# Reading a nanobody interface through its mutations

The target, a DUF503 domain-containing protein from Gemmatimonadota: MVVLVSELQLHFPEAQSLKQKRQILSSVKDRLHQRFHLSVAEVDHQDLWKRSTLALAMVSNDGRHADEVMSKAIHFVEQDLRLHVLSVDMEER

The starting binder, a nanobody of 115 residues: EVQLVESGGGLVQAGESLRLSCAASGSLSDDYVAGWYRQPPGKQREGVAAIASDGDTNYAESVKGRFAISKANAKNTVYLQMNSLRPEDTAVYYCKVFQRLKQYWGQGTQVTVSS

Predicted starting complex, target first:
Amino acid sequence: MVVLVSELQLHFPEAQSLKQKRQILSSVKDRLHQRFHLSVAEVDHQDLWKRSTLALAMVSNDGRHADEVMSKAIHFVEQDLRLHVLSVDMEER
Amino acid sequence: EVQLVESGGGLVQAGESLRLSCAASGSLSDDYVAGWYRQPPGKQREGVAAIASDGDTNYAESVKGRFAISKANAKNTVYLQMNSLRPEDTAVYYCKVFQRLKQYWGQGTQVTVSS
Repeated sequence: MVVLVSELQLHFPEAQSLKQKRQILSSVKDRLHQRFHLSVAEVDHQDLWKRSTLALAMVSNDGRHADEVMSKAIHFVEQDLRLHVLSVDMEER
Repeated sequence: EVQLVESGGGLVQAGESLRLSCAASGSLSDDYVAGWYRQPPGKQREGVAAIASDGDTNYAESVKGRFAISKANAKNTVYLQMNSLRPEDTAVYYCKVFQRLKQYWGQGTQVTVSS
């Protein structure tokens, strides 16, 4: 059994308010849950219009499959033109 | 490691078309996201279009119906077809590739649309 966690450092260059950032982030979180069945939470920079640290987590019996799902989810986030994935820190726990 | 070189920019009149190319000098992975971003004079860089390795695309509302992103995997090249250009499309256009958890940016190509 593996627990895979990724922390994404996100930048929102076009957000003009905290409300706009939160709307984008809410959309991203819902889609990640729906498409990839991930647990998702904002874990830092909640007060910044242009930044967020988003944590993604999953539990699996198949570590190679878990890596593949997590990678696809991160790329799905990057396809969103409203943000950039500045960096990713991935860890098995 | 991927190096990206944009080409195809230039000066055109409103209503004309341009095609931008982004050539990757390193190997593109099986699972990547490529995109075009632009920085208008005095403004922040903004997203224009993105394409995933499986062909899925996204567009900014301001360019939908006028711009088309595509790729030629055999040439490691991503394209942006820009039709019905307007003066507000004037910007430096940047190619970006995200793969293996890293972002790679090109140096940019200038597009200028005169009225």

The site centres on a target helix bearing Ile74, His75, Glu78 and Gln79, continuing through Leu81 into a strand with His84, Val85 and Val88. The nanobody meets it with its three complementarity-determining loops (CDR1, CDR2 and CDR3) and part of its framework. Numbering runs sequentially along each chain and follows no antibody scheme.

All structures here are computer-generated, and binding effects are predicted by scoring their interfaces, without measurement. Each mutant is compared with the parent sequence, the best design up to that point.

## Histidine in place of Asn58

Histidine in place of Asn58, in CDR2, gives a far poorer predicted binder. The asparagine hydrogen-bonds to the backbone of the target's Gln79 and rests against Leu81, whereas the mutant has no reliable pose. A rigid ring may be unable to reproduce the small amide's geometry.

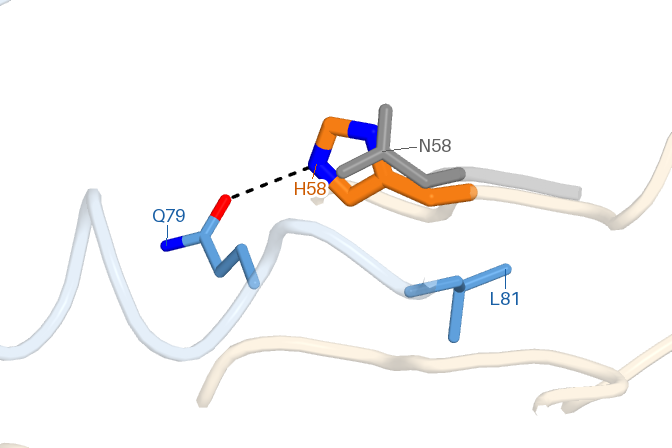
Histidine in place of Asn58 near Gln79 and Leu81, with the old side chain gray, the new one orange and target residues blue. In every panel, a dashed line is a polar contact in that particular model; some don't hold up in repeat predictions, and the text doesn't count them.

## Leucine in place of Ala50

With leucine in place of Ala50, in CDR2, the mutant is far inferior by the score. Alanine only grazes the target's Gln79 and Leu81, and the mutant cannot be placed with confidence. A lightly touching residue may still have little room to grow.

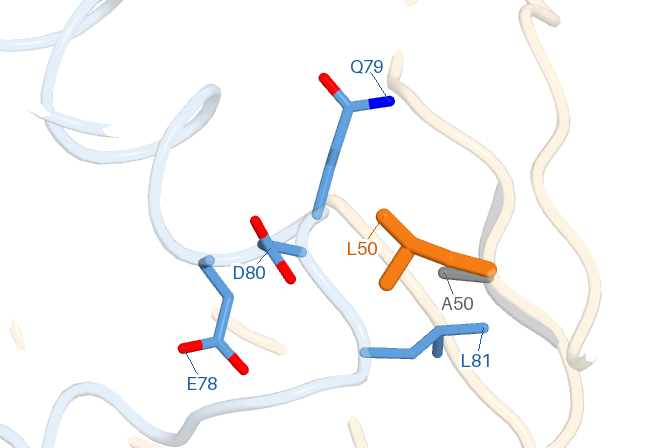
Leucine in place of Ala50, overlaid on the parent pose near target residues Glu78 to Leu81.

## Mutations at Val33, Ala50 and Leu101

Threonine in place of Val33 (CDR1), phenylalanine in place of Ala50 (CDR2) and glutamate in place of Leu101 (CDR3) make a much poorer predicted binder. In the parent, Val33 lies against the target's His75, Glu78 and Gln79, and Leu101 against Ile74 and Val88. No dependable pose emerges; added polarity at these contacts or bulk at position 50 could be responsible.

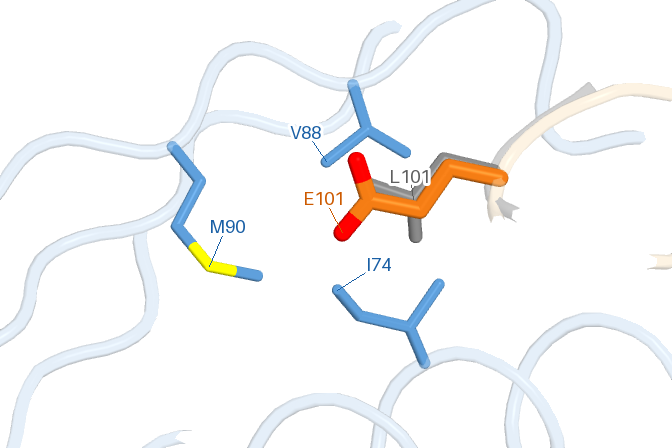
Glutamate in place of Leu101, overlaid on the parent pose near Ile74, Val88 and Met90 of the target.

## Mutations at Tyr59, Phe98 and Arg100

Alanine in place of Tyr59 (CDR2), with serine in place of Phe98 and isoleucine in place of Arg100 (both CDR3), is far inferior by the score. The pose becomes uncertain. Tyr59 and Arg100 make little or no contact, while Phe98 covers the target's Ile74, His75, Glu78 and Val85, so the lost ring is the likeliest cause.

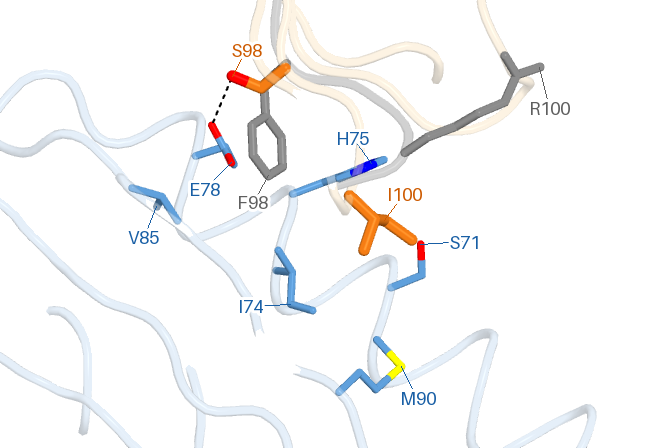
Serine in place of Phe98 and isoleucine in place of Arg100, with target residues including Ile74, His75, Glu78 and Val85.

## Arginine in place of Lys96

Arginine in place of Lys96, in CDR3, yields a far poorer predicted binder. Lysine forms a salt bridge with the target's Glu78 and a hydrogen bond with His84. Arginine keeps the charge, yet the mutant finds no convincing pose, suggesting that shape matters too.

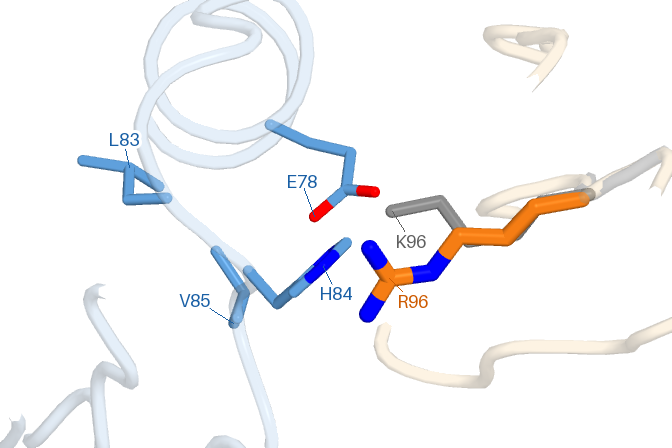
Arginine in place of Lys96, overlaid on the parent pose near the target's Glu78, His84 and Val85.

## Histidine in place of Lys96

The mutant with histidine in place of Lys96 is far inferior by the score. Its placement is again unresolved. Shorter than lysine and mostly uncharged, histidine is probably a weak partner for the target's Glu78.

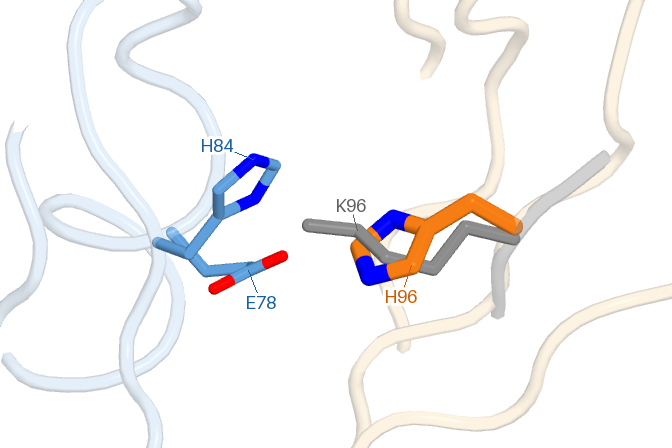
Histidine in place of Lys96, overlaid on the parent pose beside the target's Glu78 and His84.

## Mutations at Asp31, Asn58 and Phe98

Isoleucine in place of Asp31 (CDR1), aspartate in place of Asn58 and alanine in place of Phe98 produce a much poorer predicted binder, without a trustworthy pose. The mutations remove Phe98's ring and the groups that hydrogen-bond to the target's His75 (from Asp31) and Gln79 backbone (from Asn58). Their effects cannot be separated.

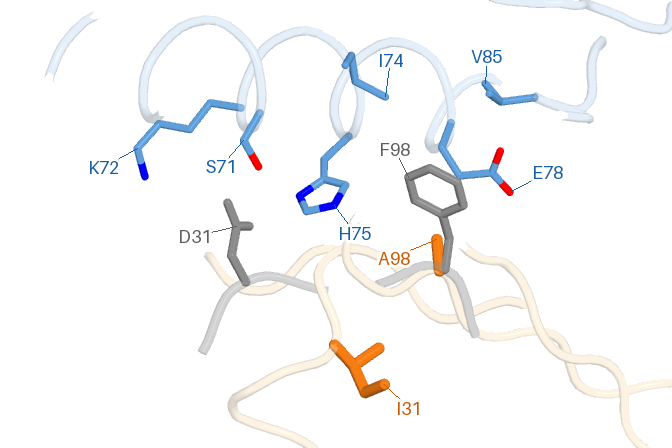
Alanine in place of Phe98 and isoleucine in place of Asp31, overlaid on the parent pose near the target's Ile74, His75, Glu78 and Val85.

## Mutations at Tyr59, Phe98 and Leu101

With methionine in place of Tyr59, tyrosine in place of Phe98 and methionine in place of Leu101, the design is far inferior by the score. Position 59 still just brushes the target's Leu81. Tyr98 loses Val85, and Met101 trades Ile74 for Met90 while keeping Val88. Even conservative changes may disturb this hydrophobic fit, though none is isolated here.

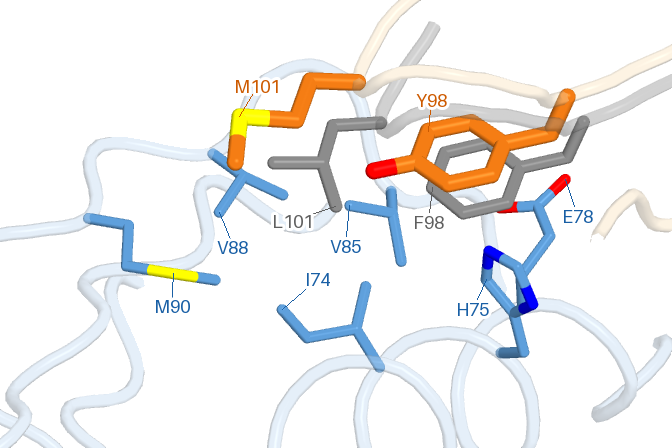
Tyrosine in place of Phe98 and methionine in place of Leu101, with the target's Ile74, Val85, Val88 and Met90.

## Phenylalanine in place of Asn58

Phenylalanine in place of Asn58 makes a far poorer predicted binder, whose position on the target is uncertain. Its side chain cannot hydrogen-bond to the target's Gln79 and, like histidine, may be too bulky beside Leu81.

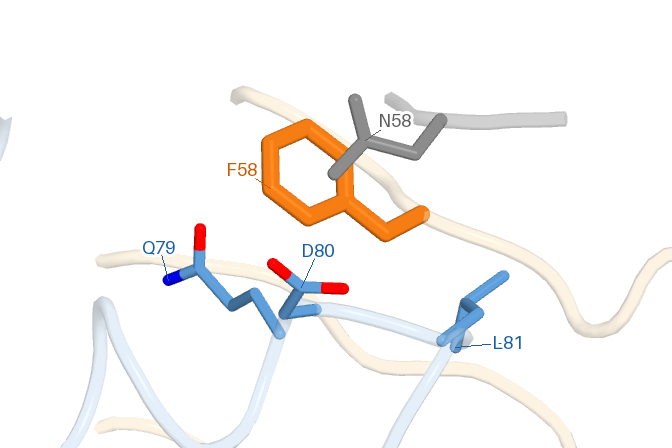
Phenylalanine in place of Asn58 near the target's Gln79, Asp80 and Leu81.

## Mutations at Ala50, Ala52 and Leu101

Arginine in place of Ala50 and valine in place of Ala52 (both CDR2), with isoleucine in place of Leu101, leave the mutant far inferior by the score. No credible pose results. Both alanines face the target's Gln79, so crowding is plausible, although isoleucine could also upset the contact with Ile74 and Val88.

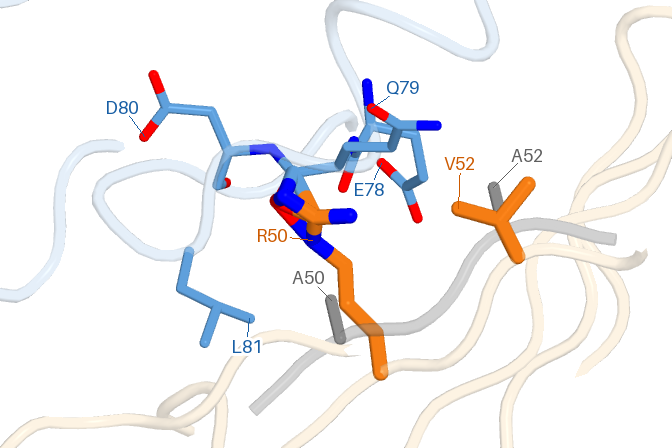
Arginine in place of Ala50 and valine in place of Ala52 near target residues Glu78 to Leu81.

## Tyrosine in place of Leu101

Tyrosine in place of Leu101 gives a better predicted binder and becomes the parent sequence. The ring retains leucine's contacts with the target's Ile74 and Val88 and adds Met90, probably covering this hydrophobic patch more fully. Elsewhere, the binder's Asp31 loses its hydrogen bond to His75, and Asn58 bonds to the side chain of Gln79 instead of its backbone.

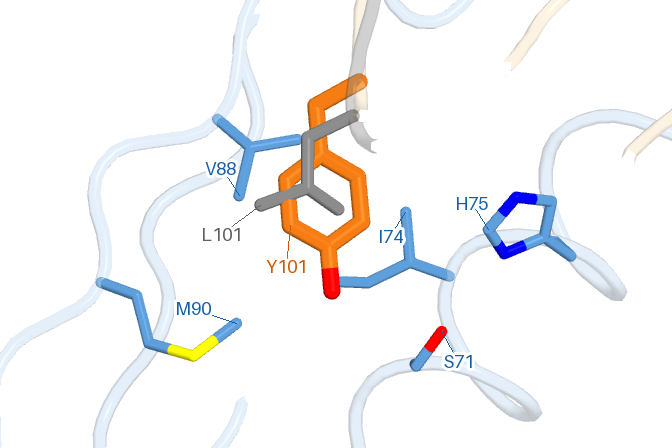
Tyrosine in place of Leu101, with the target's Ile74, Val88 and Met90.

## Histidine in place of Gln103

With histidine in place of Gln103, in CDR3, the mutant is inferior by the score. Either residue hydrogen-bonds to the backbone of the target's Val85. However, the binder's framework residue Trp105 loses contact with the target's His84, which may explain the decline.

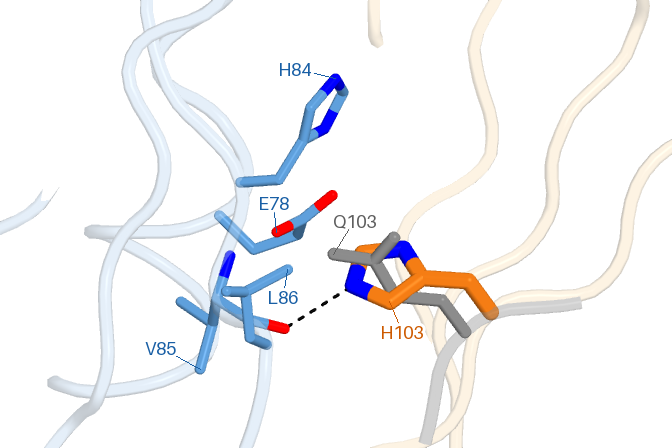
Histidine in place of Gln103 beside the target's Glu78, His84 and Val85.

## Mutations at Asp31, Asn58 and Tyr59

Histidine in place of Asp31, methionine in place of Asn58 and arginine in place of Tyr59 make a poorer predicted binder. The nanobody docks differently. Position 31 leaves the target's His75 for Arg64 and Glu68, position 58 exchanges its Gln79 bond for packing against Arg35, Lys72, His75 and Phe76, and Arg59 skims Gln79. These contacts describe another arrangement and say little about the original one.

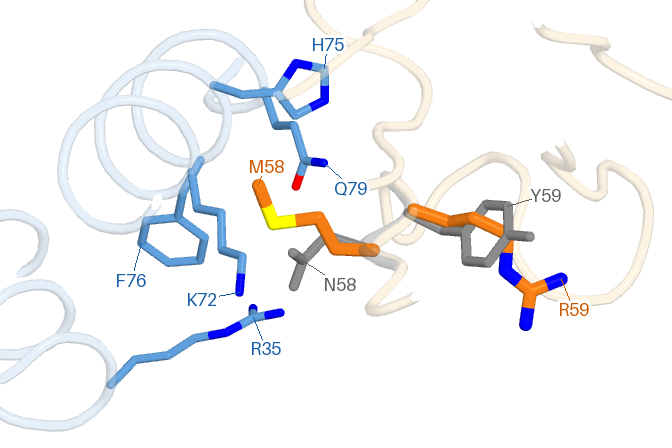
Methionine in place of Asn58 and arginine in place of Tyr59, with the parent overlaid on the new pose near the target's Arg35, Lys72, His75, Phe76 and Gln79.

## Tyrosine in place of Lys96

Tyrosine in place of Lys96 is far inferior by the score. The neutral ring scarcely reaches the target's Glu78, giving up the salt bridge and the His84 contacts. The backbone of the binder's framework Gly47 also loses its hydrogen bond to the target's Glu14. Lysine's combination of charge and slender shape appears hard to replace.

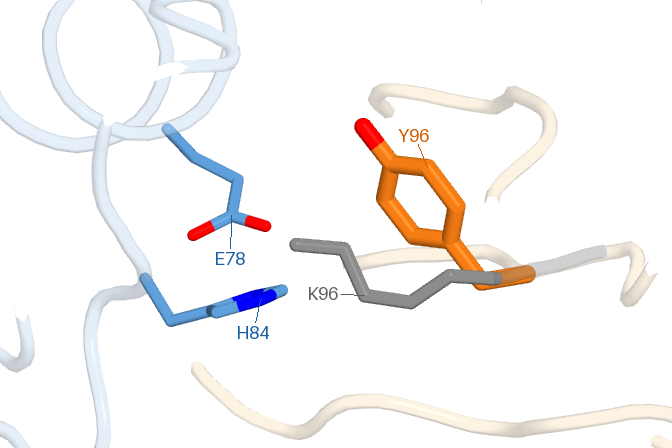
Tyrosine in place of Lys96 beside the target's Glu78 and His84.

## Mutations at Asp31, Asn58 and Gln103

Leucine in place of Asp31, threonine in place of Asn58 and histidine in place of Gln103 are together superior by the score, and this mutant becomes the parent sequence. Leu31 extends the contact with the target's His75 to Ser71 and Lys72. Thr58 keeps the Gln79 bond and rests on Leu81, while His103 keeps the Val85 backbone bond and lies against Glu78 and His84.

The binder also gains hydrogen bonds from Asp56 (CDR2) to Gln79 and from Tyr101 to Ser71. It loses Val33's contact with Glu78, Ala52's with Gln79 and Lys96's bond to His84. Since His103 alone is inferior by the score, it is either helped by its new context or outweighed by the other mutations.

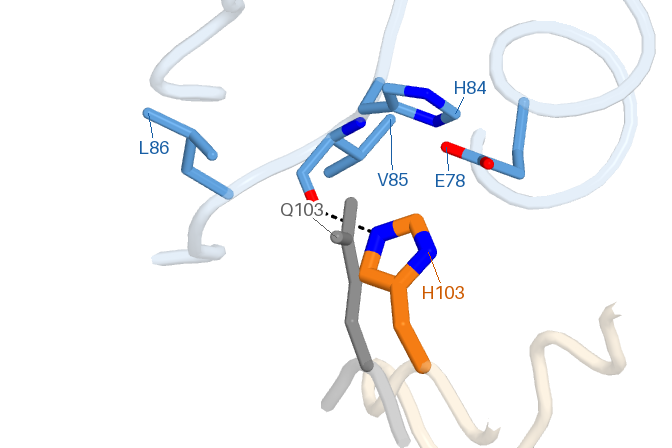
Histidine in place of Gln103 in the triple mutant, with the target's Glu78, His84 and Val85.

## Aspartate in place of Leu31

Aspartate in place of Leu31, a reversion, gives a poorer predicted binder. Contact at this position shrinks to the target's His75. The binder's Tyr101 loses its Ser71 bond and His103 its Glu78 contact, although Val33 and Lys96 recover their earlier contacts. This isolates a contribution from leucine, whose nonpolar side chain probably fits the helix surface better.

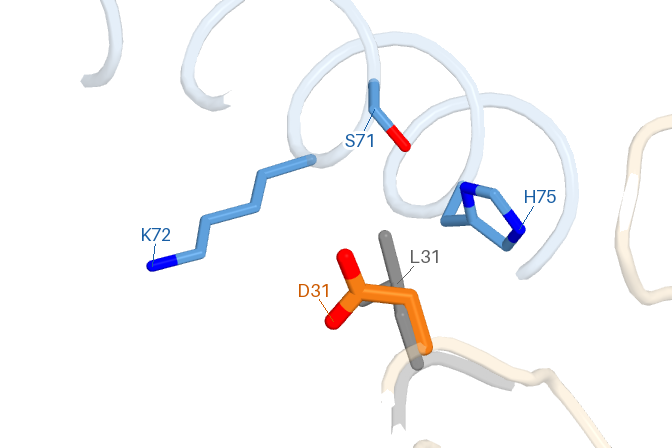
Aspartate in place of Leu31 beside the target's Ser71, Lys72 and His75.

## Mutations at Thr58, Lys96 and Arg100

With tyrosine in place of Thr58, arginine in place of Lys96 and serine in place of Arg100, the mutant is far inferior by the score. Arg96 keeps the salt bridge to the target's Glu78 and bonds to His84, and position 100 remains marginal. Tyr58 touches Gln79 but loses threonine's hydrogen bond and Leu81 contact. The binder also loses a bond from Asp56 to Gln79, another from framework Gln44 to the Pro13 backbone, and His103's packing on His84. A salt bridge alone is apparently insufficient.

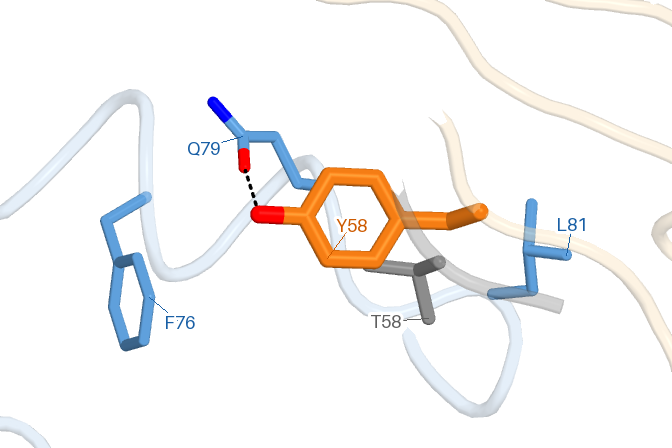
Tyrosine in place of Thr58 near the target's Phe76, Gln79 and Leu81.

## Mutations at Leu31, Asp56 and Tyr101

Histidine in place of Leu31, asparagine in place of Asp56 and glutamate in place of Tyr101 yield a much poorer predicted binder. His31 hardly meets the target's His75. Asn56 retains only its backbone bond to Gln79, and Thr58's bond there disappears. Of tyrosine's partners, Ser71, Ile74, His75 and Val88, Glu101 keeps only Val88. Charge on this hydrophobic patch is probably costly, but all three sites lose contacts.

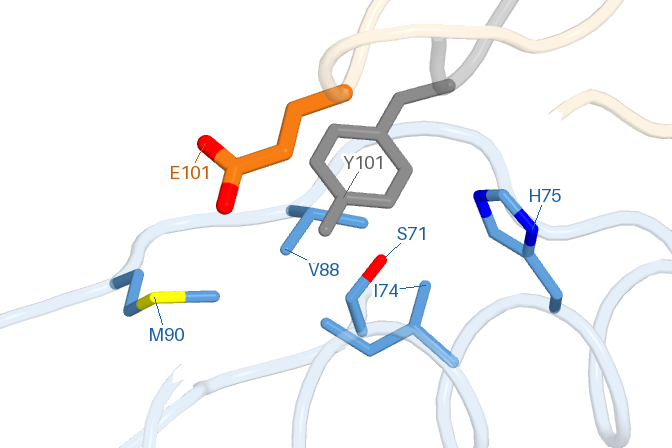
Glutamate in place of Tyr101, with the target's Ser71, Ile74, His75, Val88 and Met90.

## Mutations at Leu31, Tyr32 and Thr58

Threonine in place of Leu31 and isoleucine in place of Tyr32 (both CDR1), with methionine in place of Thr58, are far inferior by the score. No pose is well supported. Tyr32 only brushes the target's His75, so losing leucine's helix packing or threonine's Gln79 bond seems the likelier explanation.

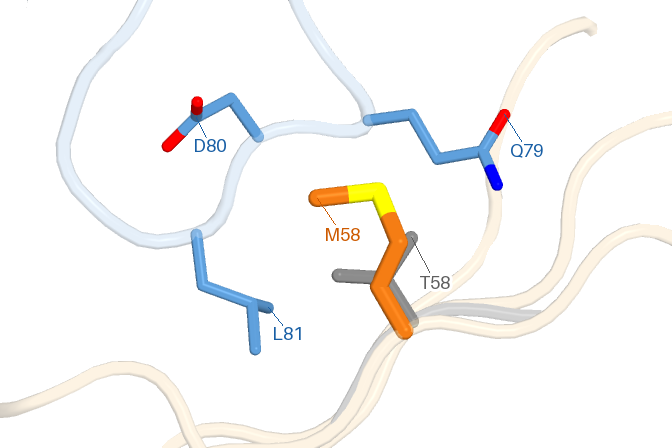
Methionine in place of Thr58, overlaid on the parent pose near the target's Gln79, Asp80 and Leu81.

## The resulting design and what the target favors

The best design overall: EVQLVESGGGLVQAGESLRLSCAASGSLSDLYVAGWYRQPPGKQREGVAAIASDGDTTYAESVKGRFAISKANAKNTVYLQMNSLRPEDTAVYYCKVFQRYKHYWGQGTQVTVSS

It carries Leu31, Thr58, Tyr101 and His103. It is far superior to the start by the score, and its interface is predicted with confidence.

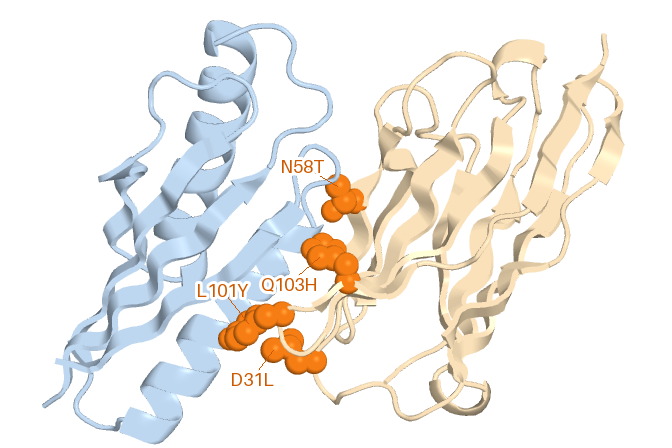
The final complex, with the target pale blue, the binder pale orange and side chains that differ from the start as orange spheres.

The predictions favor nonpolar and aromatic cover along the target's helix and strand: Leu31 against Ser71, Lys72 and His75, Phe98 against His75, Glu78 and Val85, and Tyr101 over Ile74 and Val88, with a hydrogen bond to Ser71. Leu31 and Tyr101 each have support from a single mutation.

The target's Glu78 is best matched by Lys96, and its Gln79 by compact hydrogen-bonding residues such as Asp56 and Thr58. Position 103 bonds to the Val85 backbone, though histidine's own benefit there is unproven. The binder's framework completes the interface, with Tyr37 and Trp105 against His84, and Gln44 and Gly47 bonding to Pro13 and Glu14.

The predictions disfavor enlarging Ala50, placing a ring at position 58 and replacing Lys96, even with arginine. On the weaker evidence of combined mutations, they also argue against shrinking Phe98 or putting an acidic side chain at position 101.